Antibody Fv swaps against Acinetobacter ribosome silencing factor

A tyrosine on a beta strand stood out at this site on Acinetobacter ribosome silencing factor, between acidic residues and a helical face rich in isoleucine. All structures and binding changes here were predicted by computation, and none was observed experimentally.

Target: MQAITKKQLLELVNAEVDKLIEDDETLVISDVKQEGHIFVFYADDLLNNPERIILAQEIIEKVEPLFRGKYILID

Starting Fv: VH: QVQLVQSGAEVKKPGASVKVSCKVSGYTIKDFYTHWVRQAPGKGLEWMGGFDVGDGEAIYAQKFQGRVTMTEDTSTDTAYMELSSLRSEDTAVYYCATELANPYIASDPLPWGRGTLVTVSS VL: QSALTQPPSASGSPGQSVTISCTGTSSDVGDLDGVSWYQQHPGKAPKLMIYEESYRPSGVPDRFSGSKSGNTASLTVSGLQAEDEADYYCSSYIDDSIARVFGTGTKVTVL

Here is the predicted structure of the unmutated complex.
Amino acid sequence: MQAITKKQLLELVNAEVDKLIEDDETLVISDVKQEGHIFVFYADDLLNNPERIILAQEIIEKVEPLFRGKYILID
Amino acid sequence: QVQLVQSGAEVKKPGASVKVSCKVSGYTIKDFYTHWVRQAPGKGLEWMGGFDVGDGEAIYAQKFQGRVTMTEDTSTDTAYMELSSLRSEDTAVYYCATELANPYIASDPLPWGRGTLVTVSS
Amino acid sequence: QSALTQPPSASGSPGQSVTISCTGTSSDVGDLDGVSWYQQHPGKAPKLMIYEESYRPSGVPDRFSGSKSGNTASLTVSGLQAEDEADYYCSSYIDDSIARVFGTGTKVTVL
Repeated sequence: MQAITKKQLLELVNAEVDKLIEDDETLVISDVKQEGHIFVFYADDLLNNPERIILAQEIIEKVEPLFRGKYILID
Repeated sequence: QVQLVQSGAEVKKPGASVKVSCKVSGYTIKDFYTHWVRQAPGKGLEWMGGFDVGDGEAIYAQKFQGRVTMTEDTSTDTAYMELSSLRSEDTAVYYCATELANPYIASDPLPWGRGTLVTVSS
Repeated sequence: QSALTQPPSASGSPGQSVTISCTGTSSDVGDLDGVSWYQQHPGKAPKLMIYEESYRPSGVPDRFSGSKSGNTASLTVSGLQAEDEADYYCSSYIDDSIARVFGTGTKVTVL
């Protein structure tokens, strides 16, 4: 596993998110917590728009496996 | 805007049952774990149980095991809590609350339902 | 049933800080997980102030902060204001299921 800062990890995660969303969609991962080998990602303000919750769930199910077990948060 | 809409107040006699509803307005209930929490007058919050959409089963607090049933109707996006064999100490406000059922993403939870007063009196 | 223990009351003058503890009291609770804090004014539904130990929902002032160490979580209310006078409850997951437990509650008084 590779050591990584929260800021660096969020940049990588949001880059993967950006590849998957349409030009008229927005989703930004604002924070992350590590629980063992998996990450739990946080996004602000999902509840004001039901389509964003659906989008967030679909995107994160594709993105989280790309990072699981590869990094250790140091901060 | 998404919100939790609960059924109206109920007055019951001891030994009866009550069924409280909680409609998830604006989202599909399948995206959420749904919890039921009650509060007797002047008392604290008490978790009664919740519905795990992942396995389609309810989990109950031991105190209520055998008296409570929690179900969901996905066609109407409505959760139900039924409490049987009511006693005077079951007089309380019953709240529903939800959380996003996803192990990898979290967000601000919805505000709780406004509560349903159930009064049990002889 | 397992409970989380909170002090029954806490108080402070306007502008001061108060800190409320929340401690697991049985082996069933163990280390706290997914800690939330709720504010409740009389006659109102509980309002979420903190979730996942330290996150504030949109609209909650940054003078509310949360932390956790082992089986003890803390809520700190800084810059105390009159509207902060309320009952406060913590909550935690019990195990690896969706089951939760609530704390005993703390009445905060603004002097």

Numbering ran sequentially along each chain. Initially, heavy CDR-H3 made backbone hydrogen bonds with target F41 and A43, while light CDR-L2 met that tyrosine, Y42. Each mutant was built on the incumbent, the best design so far.

Mutant 1 combined heavy F32L and Y104A. F32 had grazed target I53, while Y104 lay against target I38 and E64 and bonded backbone to backbone with F41. Predicted affinity trailed the incumbent's by a wide margin, and no reliable pose emerged. Losing the tyrosine ring may have unseated CDR-H3, though neither swap was isolated.

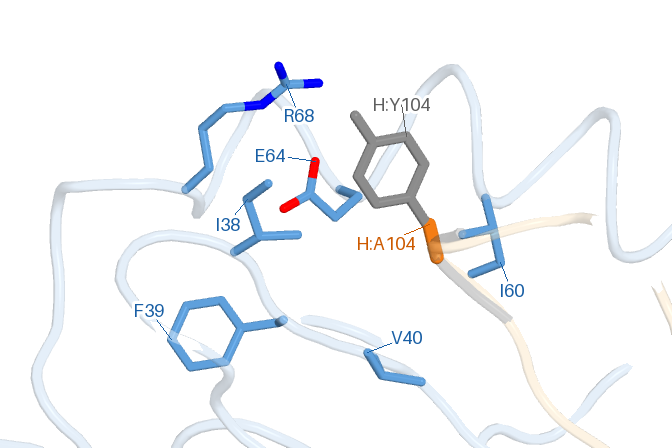
Heavy Y104A near target I38, I60 and E64, with the old side chain gray, the new one orange and target residues blue. The close-ups each come from a single predicted structure, whose polar contacts are dashed; the text counts only contacts that most of the models share.

Mutant 2 carried light Y55H. The tyrosine had hydrogen-bonded to target D31 and rested against D31 and Y42. Binding was expected to increase greatly, and this became the incumbent. Histidine kept those contacts, and heavy I105 gained target Q57. The smaller polar ring may have let the Fv settle better, but the contacts hardly explained so large a gain.

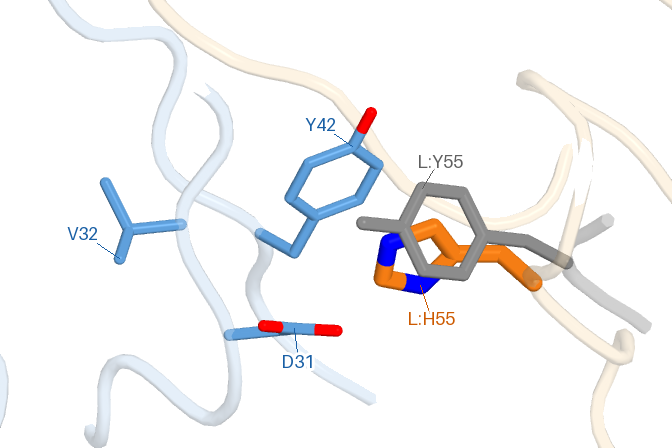
Light Y55H beside target D31 and Y42.

Mutant 3 made light H55R, replacing the histidine that touched target D31 and Y42. The computed verdict was weaker binding than the incumbent's. Arginine formed a salt bridge with D31, but light Y51 lost target Y42 and heavy I105 lost target Q57. A long, flexible side chain apparently fitted less well, despite its complementary charge.

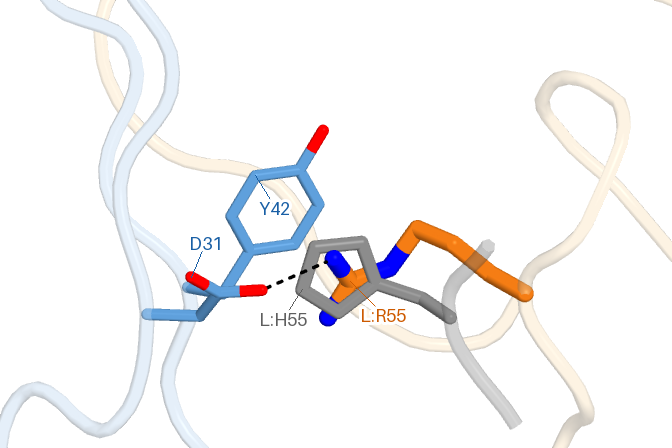
Light H55R beside target D31 and Y42.

Mutant 4 carried heavy I105H. The isoleucine had nestled against A56, Q57 and I60 on a target helix. With this swap, predicted affinity fell sharply, and the complex could not be modelled with confidence. A flat, polar ring probably suited this largely nonpolar patch poorly.

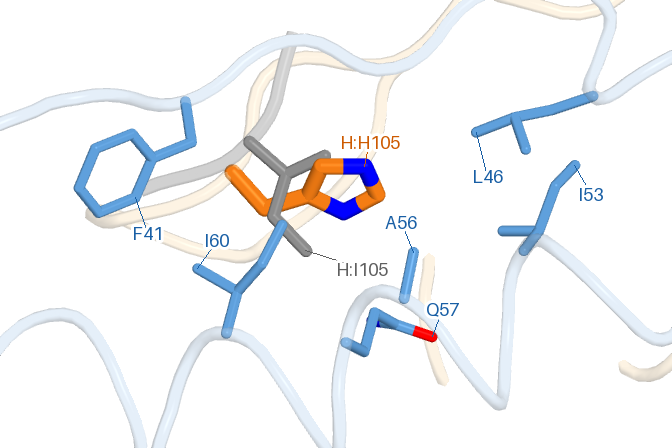
Heavy I105H among target A56, Q57 and I60.

Mutant 5 made light S58H, where serine had only brushed target D45. It produced predicted binding about equivalent to the incumbent's and was not kept. Histidine brushed D45 too, suggesting that the extra bulk found little to grip.

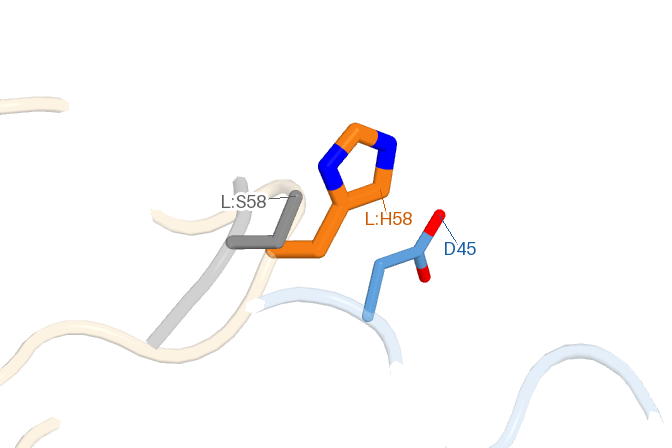
Light S58H near target D45.

Mutant 6 tried heavy I105N, again replacing the contact with target A56, Q57 and I60. Its computed affinity was far below the incumbent's, with no dependable pose. Asparagine is close to isoleucine in size, so the likely cost was burying an amide without hydrogen-bond partners.

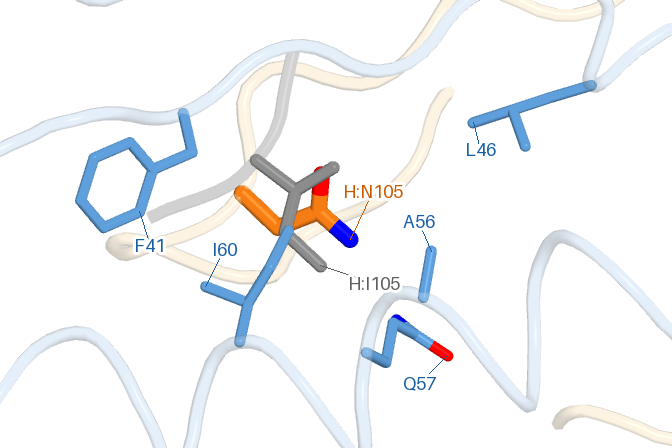
Heavy I105N among target A56, Q57 and I60.

Mutant 7 paired heavy P103L with light G34D. The proline had skimmed target I38 and V40, and the glycine target K33. Binding was expected to decrease steeply. Leucine only skimmed I38 through V40, and aspartate found no stable partner, even in K33. Altered loop shapes were a possible cause, since proline and glycine have unusual backbone preferences.

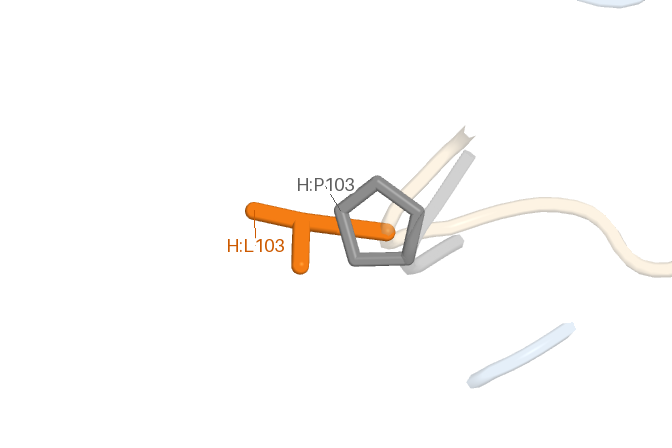
Heavy P103L, with no target residue close enough to be drawn.

Mutant 8 combined heavy A101S and N102S. A101 had no persistent target contact, and N102 grazed target Q57. The prediction was weakened binding relative to the incumbent. Neither serine engaged the target, and so slight a change in contacts left the decline unexplained.

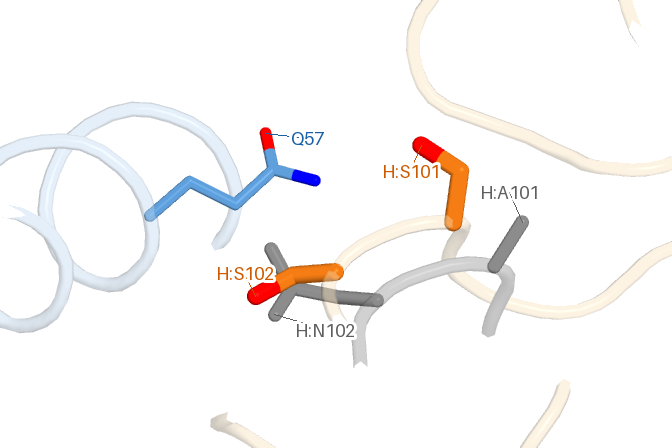
Heavy A101S and N102S near target Q57.

Mutant 9 made heavy I105S at the patch formed by target A56, Q57 and I60. Modelled affinity dropped heavily, and no trustworthy pose was found. Small, medium and ring-shaped polar replacements had now fared alike, which pointed to a need for hydrophobic packing.

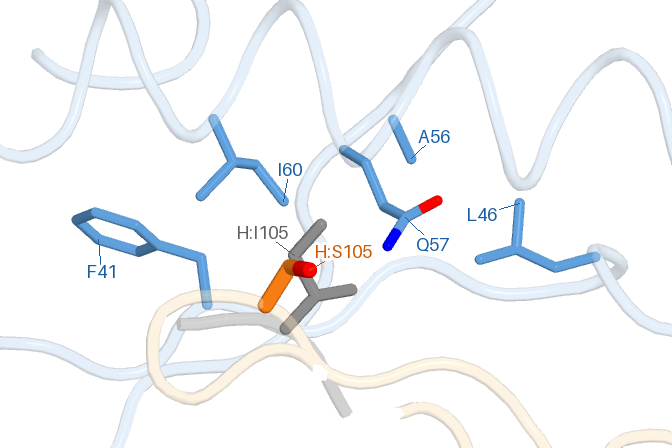
Heavy I105S among target A56, Q57 and I60.

Mutant 10 joined heavy N102S and L110A. N102 had brushed target Q57, and L110 leaned on target L47. The pair produced much looser predicted binding than the incumbent. S102 made no lasting contact, and alanine scarcely reached L47. Losing the leucine-to-leucine packing was a plausible cause, though it was not tested alone.

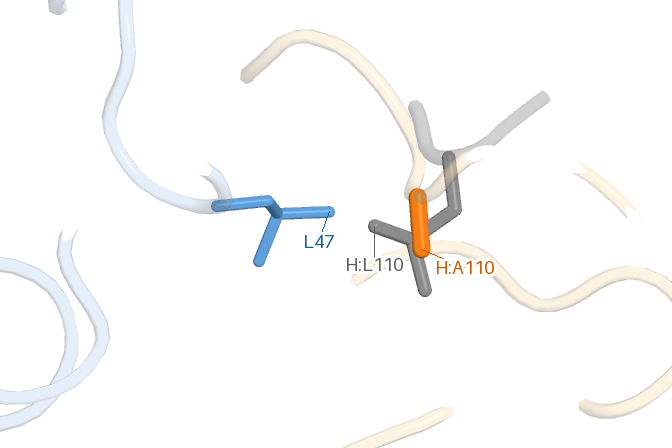
Heavy L110A beside target L47.

Mutant 11 combined heavy N102S and P109M, whose original residues had lightly touched target Q57 and L47, respectively. Predicted affinity exceeded the incumbent's, and both swaps were carried forward. This time S102 hydrogen-bonded to Q57, while M109 had no stable contact. Heavy F32 gained target I54, and heavy Y104 traded target I38 for I60 and E61. Since S102 had not made this bond in earlier pairings, removing the proline may have let the loop shift toward the helix.

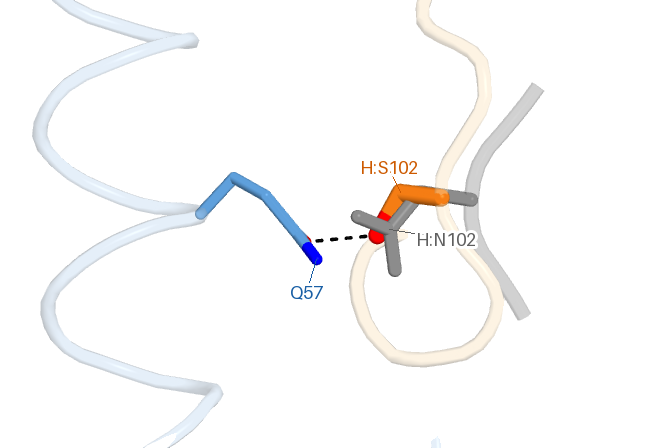
Heavy N102S beside target Q57.

Mutant 12 made heavy D31K and S102G. Heavy D31 had grazed target I54, and S102 held the hydrogen bond to target Q57. Binding was expected to increase, making this the incumbent. Lysine packed against I54, and glycine gave up the bond. However, heavy L100 now lay against Q57, the heavy A101 backbone bonded to it, and heavy Y104 regained target I38. Either lysine's long aliphatic stem or glycine's flexibility could have helped.

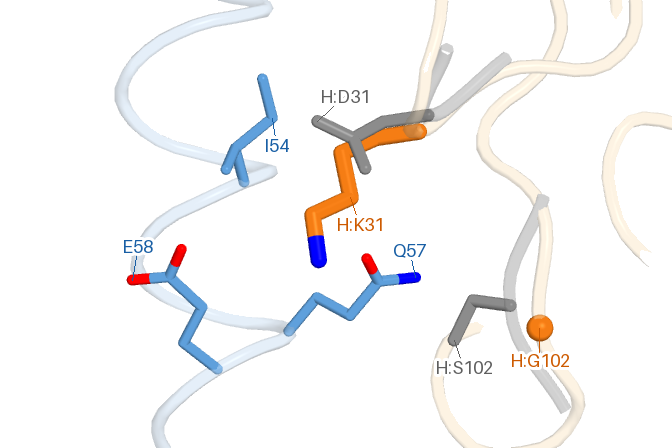
Heavy D31K and S102G near target I54, Q57 and E58.

Mutant 13 paired heavy T28D with light H55M. T28 had brushed target I54. H55 by then hydrogen-bonded to target D31 and D44 and touched Y42. The computed call was greatly weakened binding. D28 made no steady contact, methionine kept only Y42, and light Y51 and S58 lost their bonds to D44. Methionine cannot donate a side-chain hydrogen bond, which probably undid this polar network, although T28D may have contributed.

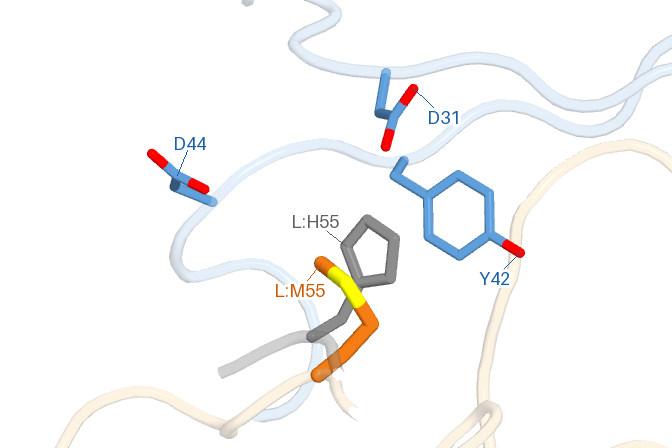
Light H55M among target D31, Y42 and D44.

Mutant 14 combined heavy T28D and A101P. T28 had grazed target I54, and the A101 backbone bonded to target Q57. Predicted affinity fell. D28 again lacked a partner, but proline preserved the bond, and heavy K31 gained a salt bridge with target E58. The contacts did not account for the loss.

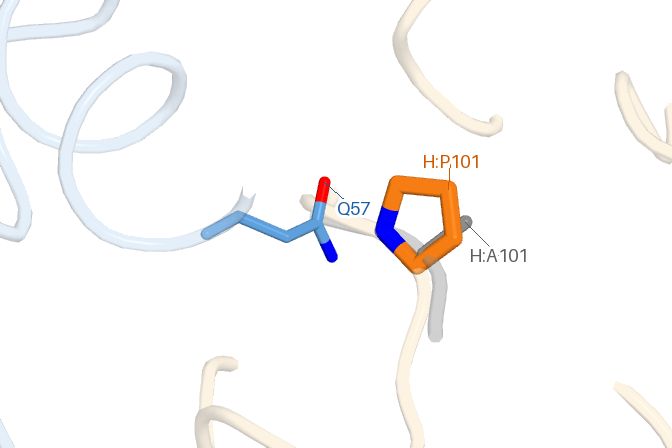
Heavy A101P beside target Q57.

Mutant 15 made heavy Y27N and L110G. Y27 had rested on target P50, and L110 on target L47 and N48. These swaps produced far looser modelled binding than the incumbent. N27 met target I54 instead, glycine hardly touched L47, and heavy F32 lost target I53. Removing two large side chains probably cost too much nonpolar packing.

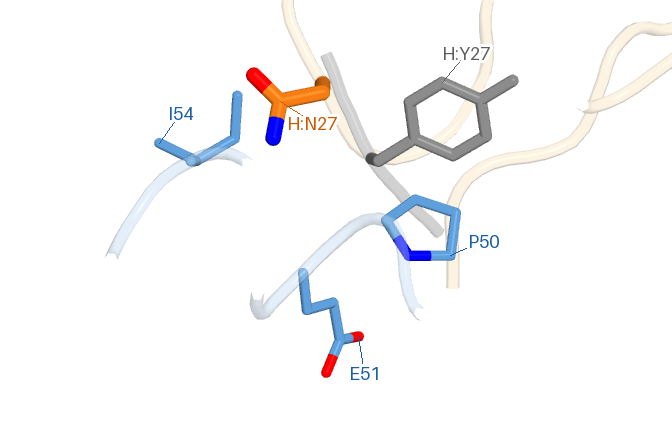
Heavy Y27N near target P50, E51 and I54.

Mutant 16 paired heavy Y27E and A101G, changing the ring on target P50 and the residue whose backbone bonded to target Q57. Expected affinity trailed the incumbent's badly. Glycine kept the bond and heavy K31 paired with target E58, but E27 shifted to target I54, and heavy F32 lost target P50 and I53. As in mutant 15, the tyrosine seemed to support its neighbor's packing.

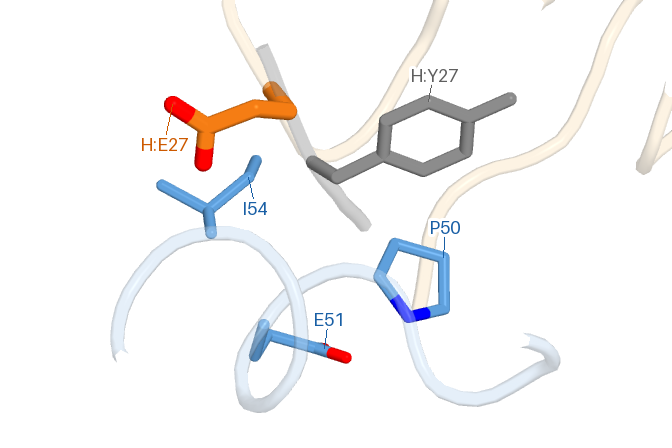
Heavy Y27E near target P50, E51 and I54.

Mutant 12 was the best overall, carrying light Y55H and heavy D31K, N102G and P109M. It had a confidently modelled interface and was predicted to bind far better than the starting Fv.

Final Fv: VH: QVQLVQSGAEVKKPGASVKVSCKVSGYTIKKFYTHWVRQAPGKGLEWMGGFDVGDGEAIYAQKFQGRVTMTEDTSTDTAYMELSSLRSEDTAVYYCATELAGPYIASDMLPWGRGTLVTVSS VL: QSALTQPPSASGSPGQSVTISCTGTSSDVGDLDGVSWYQQHPGKAPKLMIYEESHRPSGVPDRFSGSKSGNTASLTVSGLQAEDEADYYCSSYIDDSIARVFGTGTKVTVL

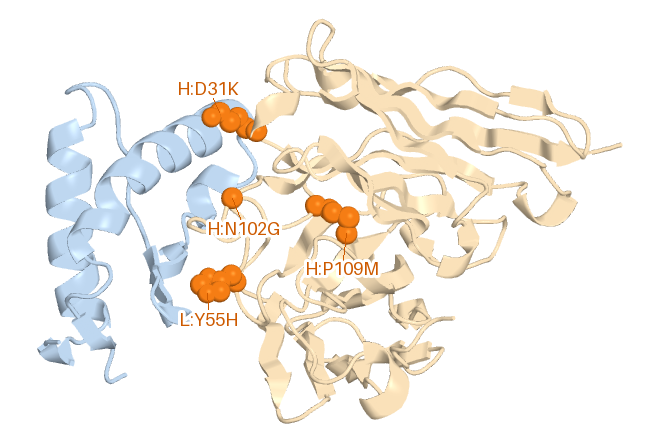
The final complex, with the target pale blue, the binder pale orange and side chains that differ from the start as orange spheres.

The predictions favored hydrophobic packing on the target's helices, most clearly isoleucine at heavy 105 against target A56, Q57 and I60. Paired swaps more tentatively supported aromatics at heavy 27 and 32 around target P50, leucine at heavy 110 on target L47, and tyrosine at heavy 104, beside the backbone pairing with target F41. Around target D31, Y42 and D44, they favored a compact hydrogen-bonding ring, with histidine at light 55 ahead of tyrosine and arginine. They argued against polar residues at heavy 105, trimming the large contact residues, and counting on a new salt bridge to make up for lost packing.